User: The target is Ribosomal protein/NADH dehydrogenase domain-containing protein, from Penicillium.

Target sequence: MSGKYVFTQGLKELRFLFCQTSEASAATRSFLNRAYPTMKKHNPNTPIMMREAAGTQPRVFARYALGKEKQEALSGLTDAQIEDRITQLVKQSS

Starting nanobody, numbered sequentially: QVQLVESGGGSVQAGGSLRLSCVASGDTRSLLVMGWFRQAPGKEREGVAALLRFFDLTYYADSVKGRFTVSLDNAKNTVYLQMNSLKPEDTALYYCAAATEVEWDALDEEEYDYWGQGTQVTVSA

Advisor: All structures and effects here are predicted, and none rests on a binding measurement.

User: The binder's Ser30 in CDR1 only grazes target Glu52, and its Val102 in CDR3 lies loosely against target Tyr36, Ile48, Met49 and Met50. Would ordering S30R/V102L give me a better binder?

Advisor: Yes, a better binder is predicted, and it becomes the running best. Arg30 packs against target Glu52, forms a salt bridge with it and hydrogen-bonds to its backbone. Leu102 pairs backbone to backbone with target Met50. Arginine's reach and positive charge plausibly suit that glutamate, though this mutant cannot separate the two mutations.

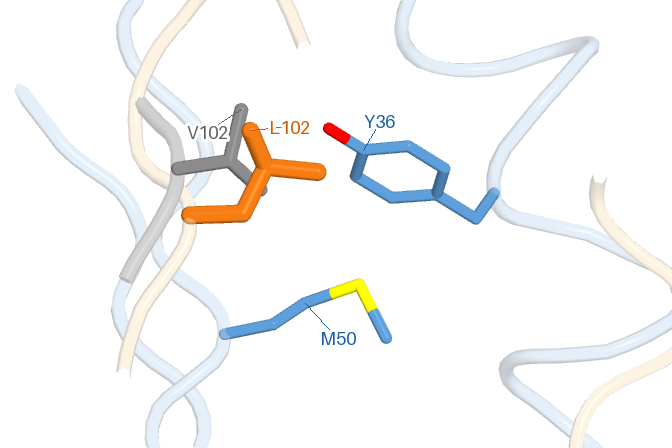
V102L near target Tyr36 and Met50, with the old side chain gray, the new one orange and target residues blue. In every panel, a dashed line is a polar contact in that particular model; the discussion ignores those that don't recur across predictions.

User: In CDR2, Phe54 rests on target Gln20 and Thr21, and Leu57 on target Pro37. Where does F54L/L57I stand relative to the running best?

Advisor: Behind it, in the predictions. Leu54 keeps only Gln20, while Ile57 reaches target Asn33, Tyr36 and Pro37. The binder's Arg30 loses its salt bridge, which may outweigh the added packing.

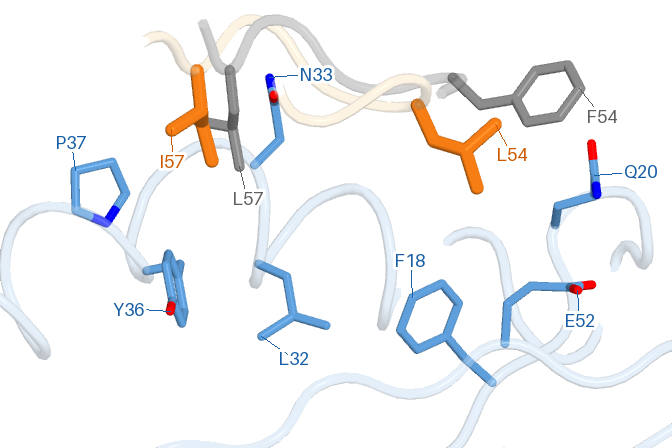
F54L/L57I with target Gln20, Asn33, Tyr36 and Pro37.

User: The binder's Leu32 packs against target Phe18 and Met50, and its Trp104 against target Asn45, Thr46 and Pro47. Would it bind better or worse after L32Y/W104Y?

Advisor: Far worse, the predictions say, with no reliable bound arrangement. Tyrosine might crowd the hydrophobic spot at 32 or cover less surface at 104, but there are no contacts to check.

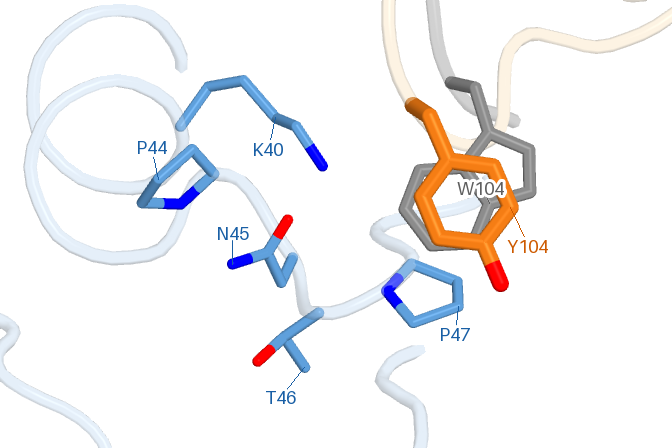
W104Y with target Lys40, Asn45, Thr46 and Pro47.

User: The backbone of binder Asp56 hydrogen-bonds to target Asn33, and Leu102 has its backbone bond with target Met50. Would ordering D56N/L102K improve on what I have?

Advisor: No, a much worse binder is expected, and its position on the target is uncertain. Lysine may put a charge into largely nonpolar surroundings, though losing the aspartate could also matter.

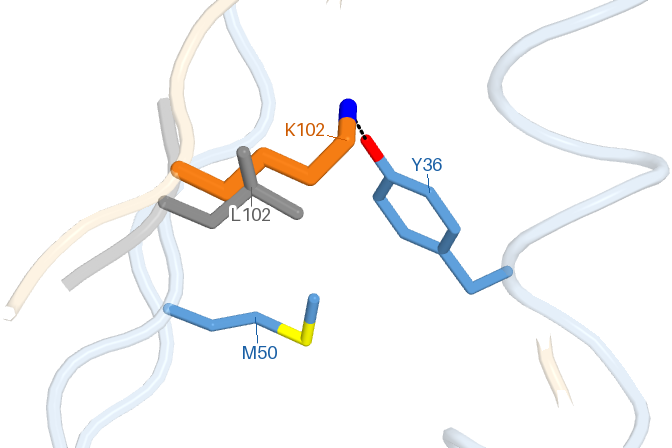
L102K beside target Tyr36 and Met50.

User: The binder's Leu52 touches target Met50. Where does L52F stand against the running best?

Advisor: Level with it, as modelled, so Leu52 stays. Phenylalanine packs on the same methionine and finds no new partner, suggesting that either hydrophobic side chain serves here.

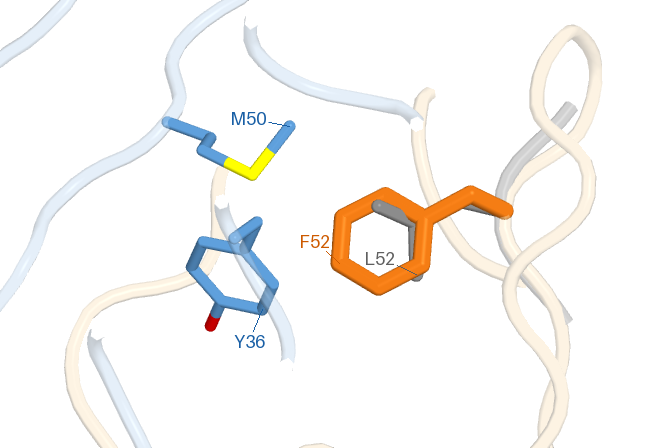
L52F beside target Tyr36 and Met50.

User: Arg30 holds target Glu52 through packing, a salt bridge and a hydrogen bond. Would binding be better or worse after R30Q?

Advisor: Worse, by the prediction. Gln30 hardly reaches Glu52, and the neighboring binder Leu31 loses its backbone bond to target Gln20. The binder's Arg29 picks up a salt bridge with Glu52, apparently without compensating. This single mutation supports a long, positive side chain at 30.

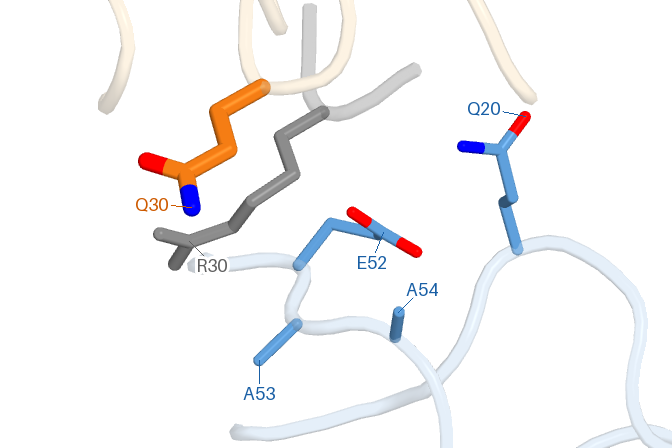
R30Q with target Gln20, Glu52, Ala53 and Ala54.

User: Trp104 lies across the target loop of Asn45, Thr46 and Pro47. Would ordering W104H get me a better binder?

Advisor: No, a worse one is predicted. Histidine keeps only Pro47, and the binder's Arg30 also loses its salt bridge. The smaller ring probably cannot span the loop as tryptophan does.

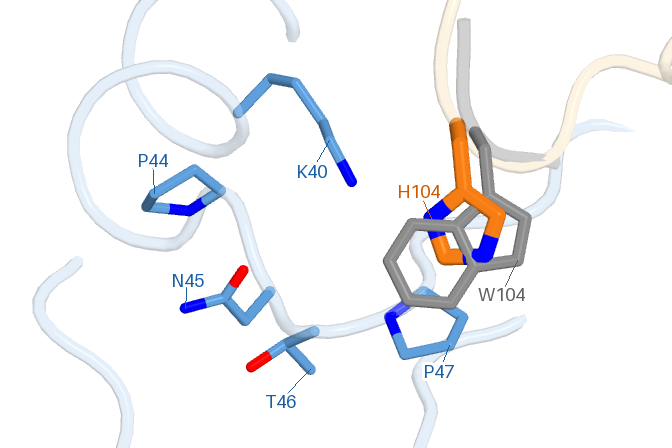
W104H with target Asn45, Thr46 and Pro47.

User: Binder Glu103 packs on target Pro47 and Met49 and pairs with the backbone of Ile48, close to the like-charged target Glu13. Arg30 grips target Glu52. Where does R30P/E103D stand?

Advisor: Far behind the running best in the predictions. Pro30 scarcely touches Glu52, and Asp103 retains only the Met49 packing, losing the backbone bond. Proline removes the charge and constrains CDR1, while aspartate may be too short to lie along the target strand. Either could contribute.

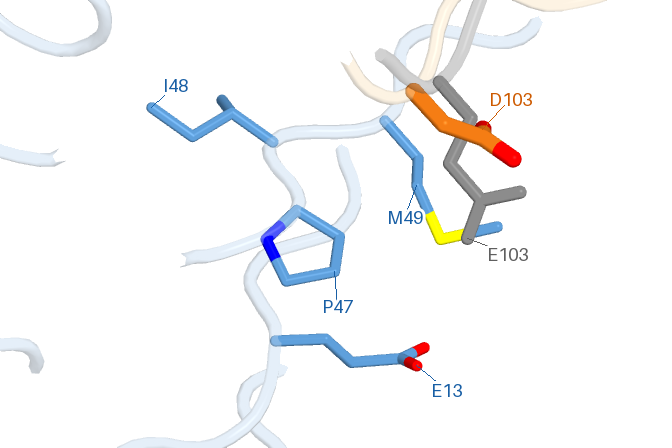
E103D with target Glu13, Pro47, Ile48 and Met49.

User: The binder's Phe55 sits against target Phe18, Arg29, Asn33 and Met50. Better or worse after F55L?

Advisor: Neither, predicted binding is similar, and Phe55 stays. Leu55 keeps only target Arg29, while binder Leu32 gains target Gln20 and Leu57 gains target Tyr36. Those gains may offset the loss.

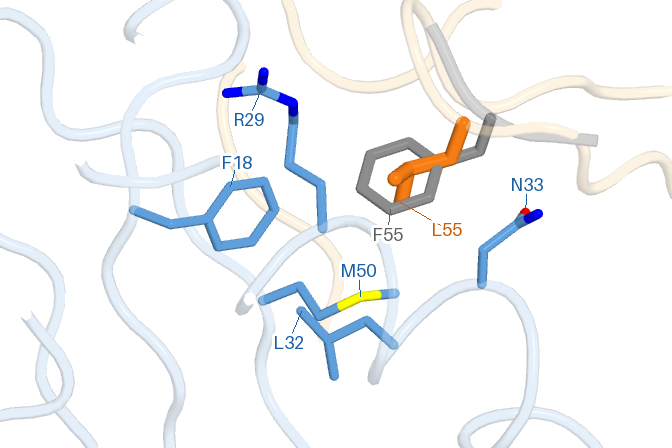
F55L among target Phe18, Arg29, Asn33 and Met50.

User: Binder Leu32 contacts target Phe18 and Met50, and Glu101 packs and forms a salt bridge with target Arg51. Would ordering L32I/E101I give me a better binder?

Advisor: No, it is predicted to be worse. Ile32 keeps both partners, but Ile101 trades Arg51 for packing on target Met49, and the binder's Arg30 loses its salt bridge too. The lost charge pairs are a likely cause, although neither mutation is isolated.

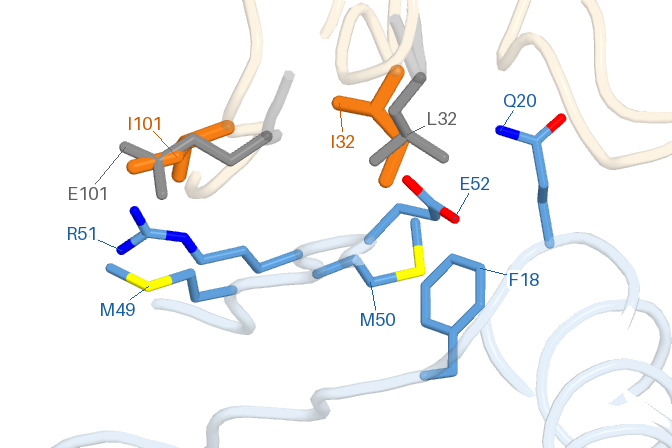
L32I/E101I with target Phe18, Met49, Met50 and Arg51.

User: Phe55 packs on target Phe18, Arg29, Asn33 and Met50, and Asp56 bonds to that asparagine through its backbone. Where does F55Y/D56E stand relative to the running best?

Advisor: Far behind, as computed, with no dependable placement on the target. The added hydroxyl may fit poorly, or the longer acid may disturb CDR2. Both mutants that replace Asp56 fare badly, but each carries another mutation.

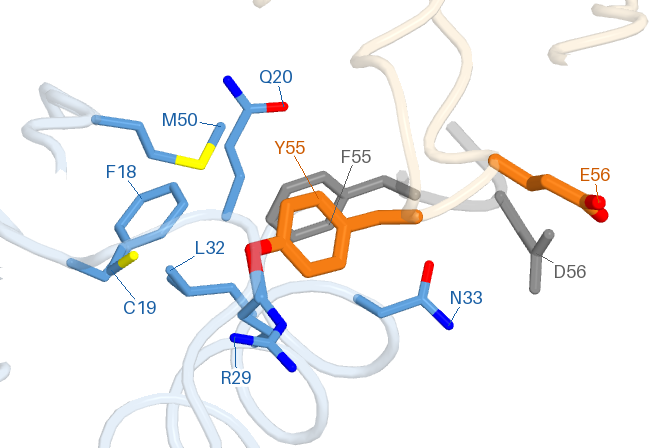
F55Y/D56E with target Phe18, Arg29, Asn33 and Met50.

User: Binder Leu52 touches target Met50, and Phe54 touches target Gln20 and Thr21. Would binding be better or worse after L52F/F54G?

Advisor: Better, the prediction says, making this the running best. Phe52 now packs on target Tyr36 as well as Met50, and Leu57 also reaches Tyr36. Gly54 makes no lasting contact. Since L52F alone changes little, the gain seems to need the glycine, whose flexibility may let CDR2 settle against the target helix.

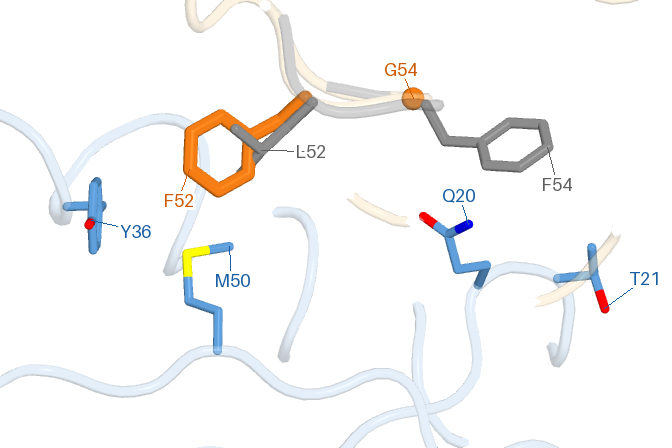
L52F/F54G with target Gln20, Thr21, Tyr36 and Met50.

User: Leu102 pairs with the backbone of target Met50. Would ordering L102V, which restores the starting residue, give me a better binder?

Advisor: Yes, a better one is predicted, and it is carried forward. Val102 keeps the backbone bond, binder Arg29 regains its bond to target Gln20, and Leu57 adds target Met50. Valine favors strand geometry, which may help the pairing. This also suggests that S30R drove the gain in the first mutant.

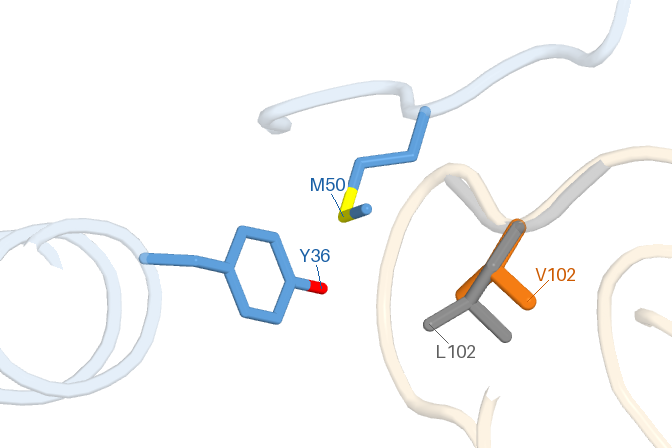
L102V beside target Tyr36 and Met50.

User: Phe55 still contacts target Phe18, Arg29, Asn33 and Met50, and Val102 bonds to the Met50 backbone. Where does F55L/V102T stand?

Advisor: Behind the running best, as modelled. Both new residues keep those contacts, so local contacts do not explain it. Elsewhere, Arg30 loses its salt bridge and hydrogen bond to target Glu52, and Phe52 loses target Tyr36. F55L is neutral in the earlier design, which casts some suspicion on the polar threonine.

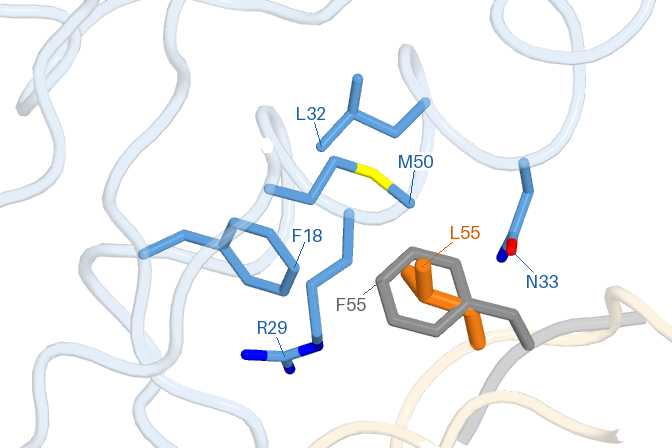
F55L with target Phe18, Arg29, Asn33 and Met50.

User: The binder's Arg29 bonds through its backbone to target Gln20, and Leu57 packs on target Tyr36, Pro37 and Met50. Better or worse after R29K/L57Q?

Advisor: Much worse, by the prediction. Lys29 only brushes Gln20. Gln57 keeps Pro37 and hydrogen-bonds to the backbone of target Asn33, but gives up Tyr36 and Met50. A polar amide probably suits that hydrophobic surface poorly, though the lysine may share the blame.

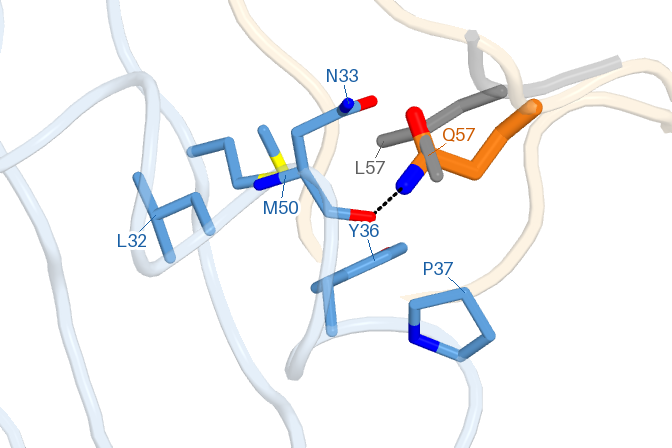
L57Q with target Asn33, Tyr36, Pro37 and Met50.

User: Binder Leu32 packs against target Phe18 and Met50. Would ordering L32S give me a better binder?

Advisor: No, a far worse binder is predicted, with no convincing bound structure. Serine is small and polar, and probably leaves those hydrophobic residues uncovered.

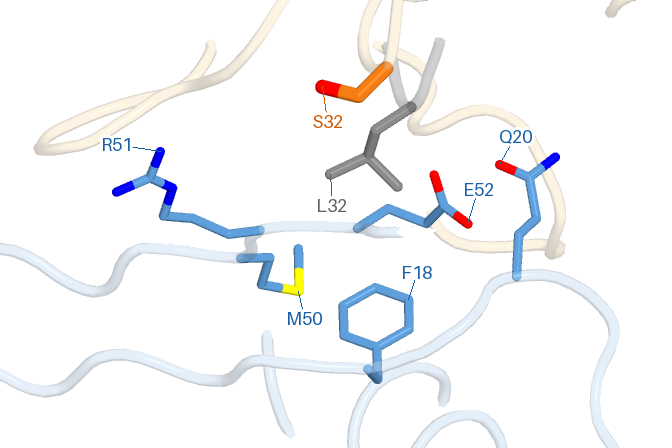
L32S with target Phe18 and Met50.

User: Which design is best overall, and what does this target want from a binder?

Advisor: The best carries S30R/L52F/F54G. It is predicted to bind far better than the start, with a confidently modelled interface.

Final sequence: QVQLVESGGGSVQAGGSLRLSCVASGDTRRLLVMGWFRQAPGKEREGVAALFRGFDLTYYADSVKGRFTVSLDNAKNTVYLQMNSLKPEDTALYYCAAATEVEWDALDEEEYDYWGQGTQVTVSA

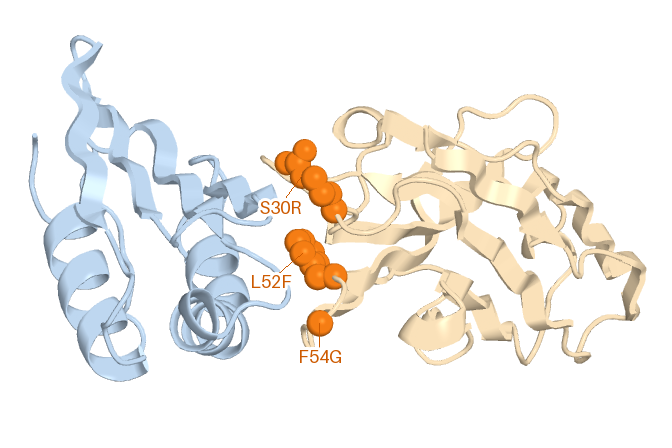
The final complex, with the target pale blue, the binder pale orange and side chains that differ from the start as orange spheres.

The predictions favor hydrophobic cover for target Phe18, Tyr36 and Met50, supplied by binder Leu32, Phe52, Phe55 and Leu57. Leucine can be tolerated at 55, and glycine at 54 helps alongside Phe52 despite making no steady contact.

They favor opposite charges next to that patch, with binder Arg30 facing target Glu52 and, less directly tested, Glu101 facing target Arg51. In CDR3, binder Thr100, Val102 and Glu103 pair with the target backbone at Glu52, Met50 and Ile48. Valine is preferred at 102, and the large Trp104 ring covers target Asn45 to Pro47. Binder Arg29 and Leu31 bond through their backbones to target Gln20, and Asp56 holds target Asn33.

The clearest predicted losses to avoid are serine at binder position 32, glutamine at 30 and histidine at 104. Polar residues at 57 or 102, tyrosine at 32 or 55, a shorter acid at 103 and replacements for Asp56 also look unfavorable, though that evidence comes only from paired mutations.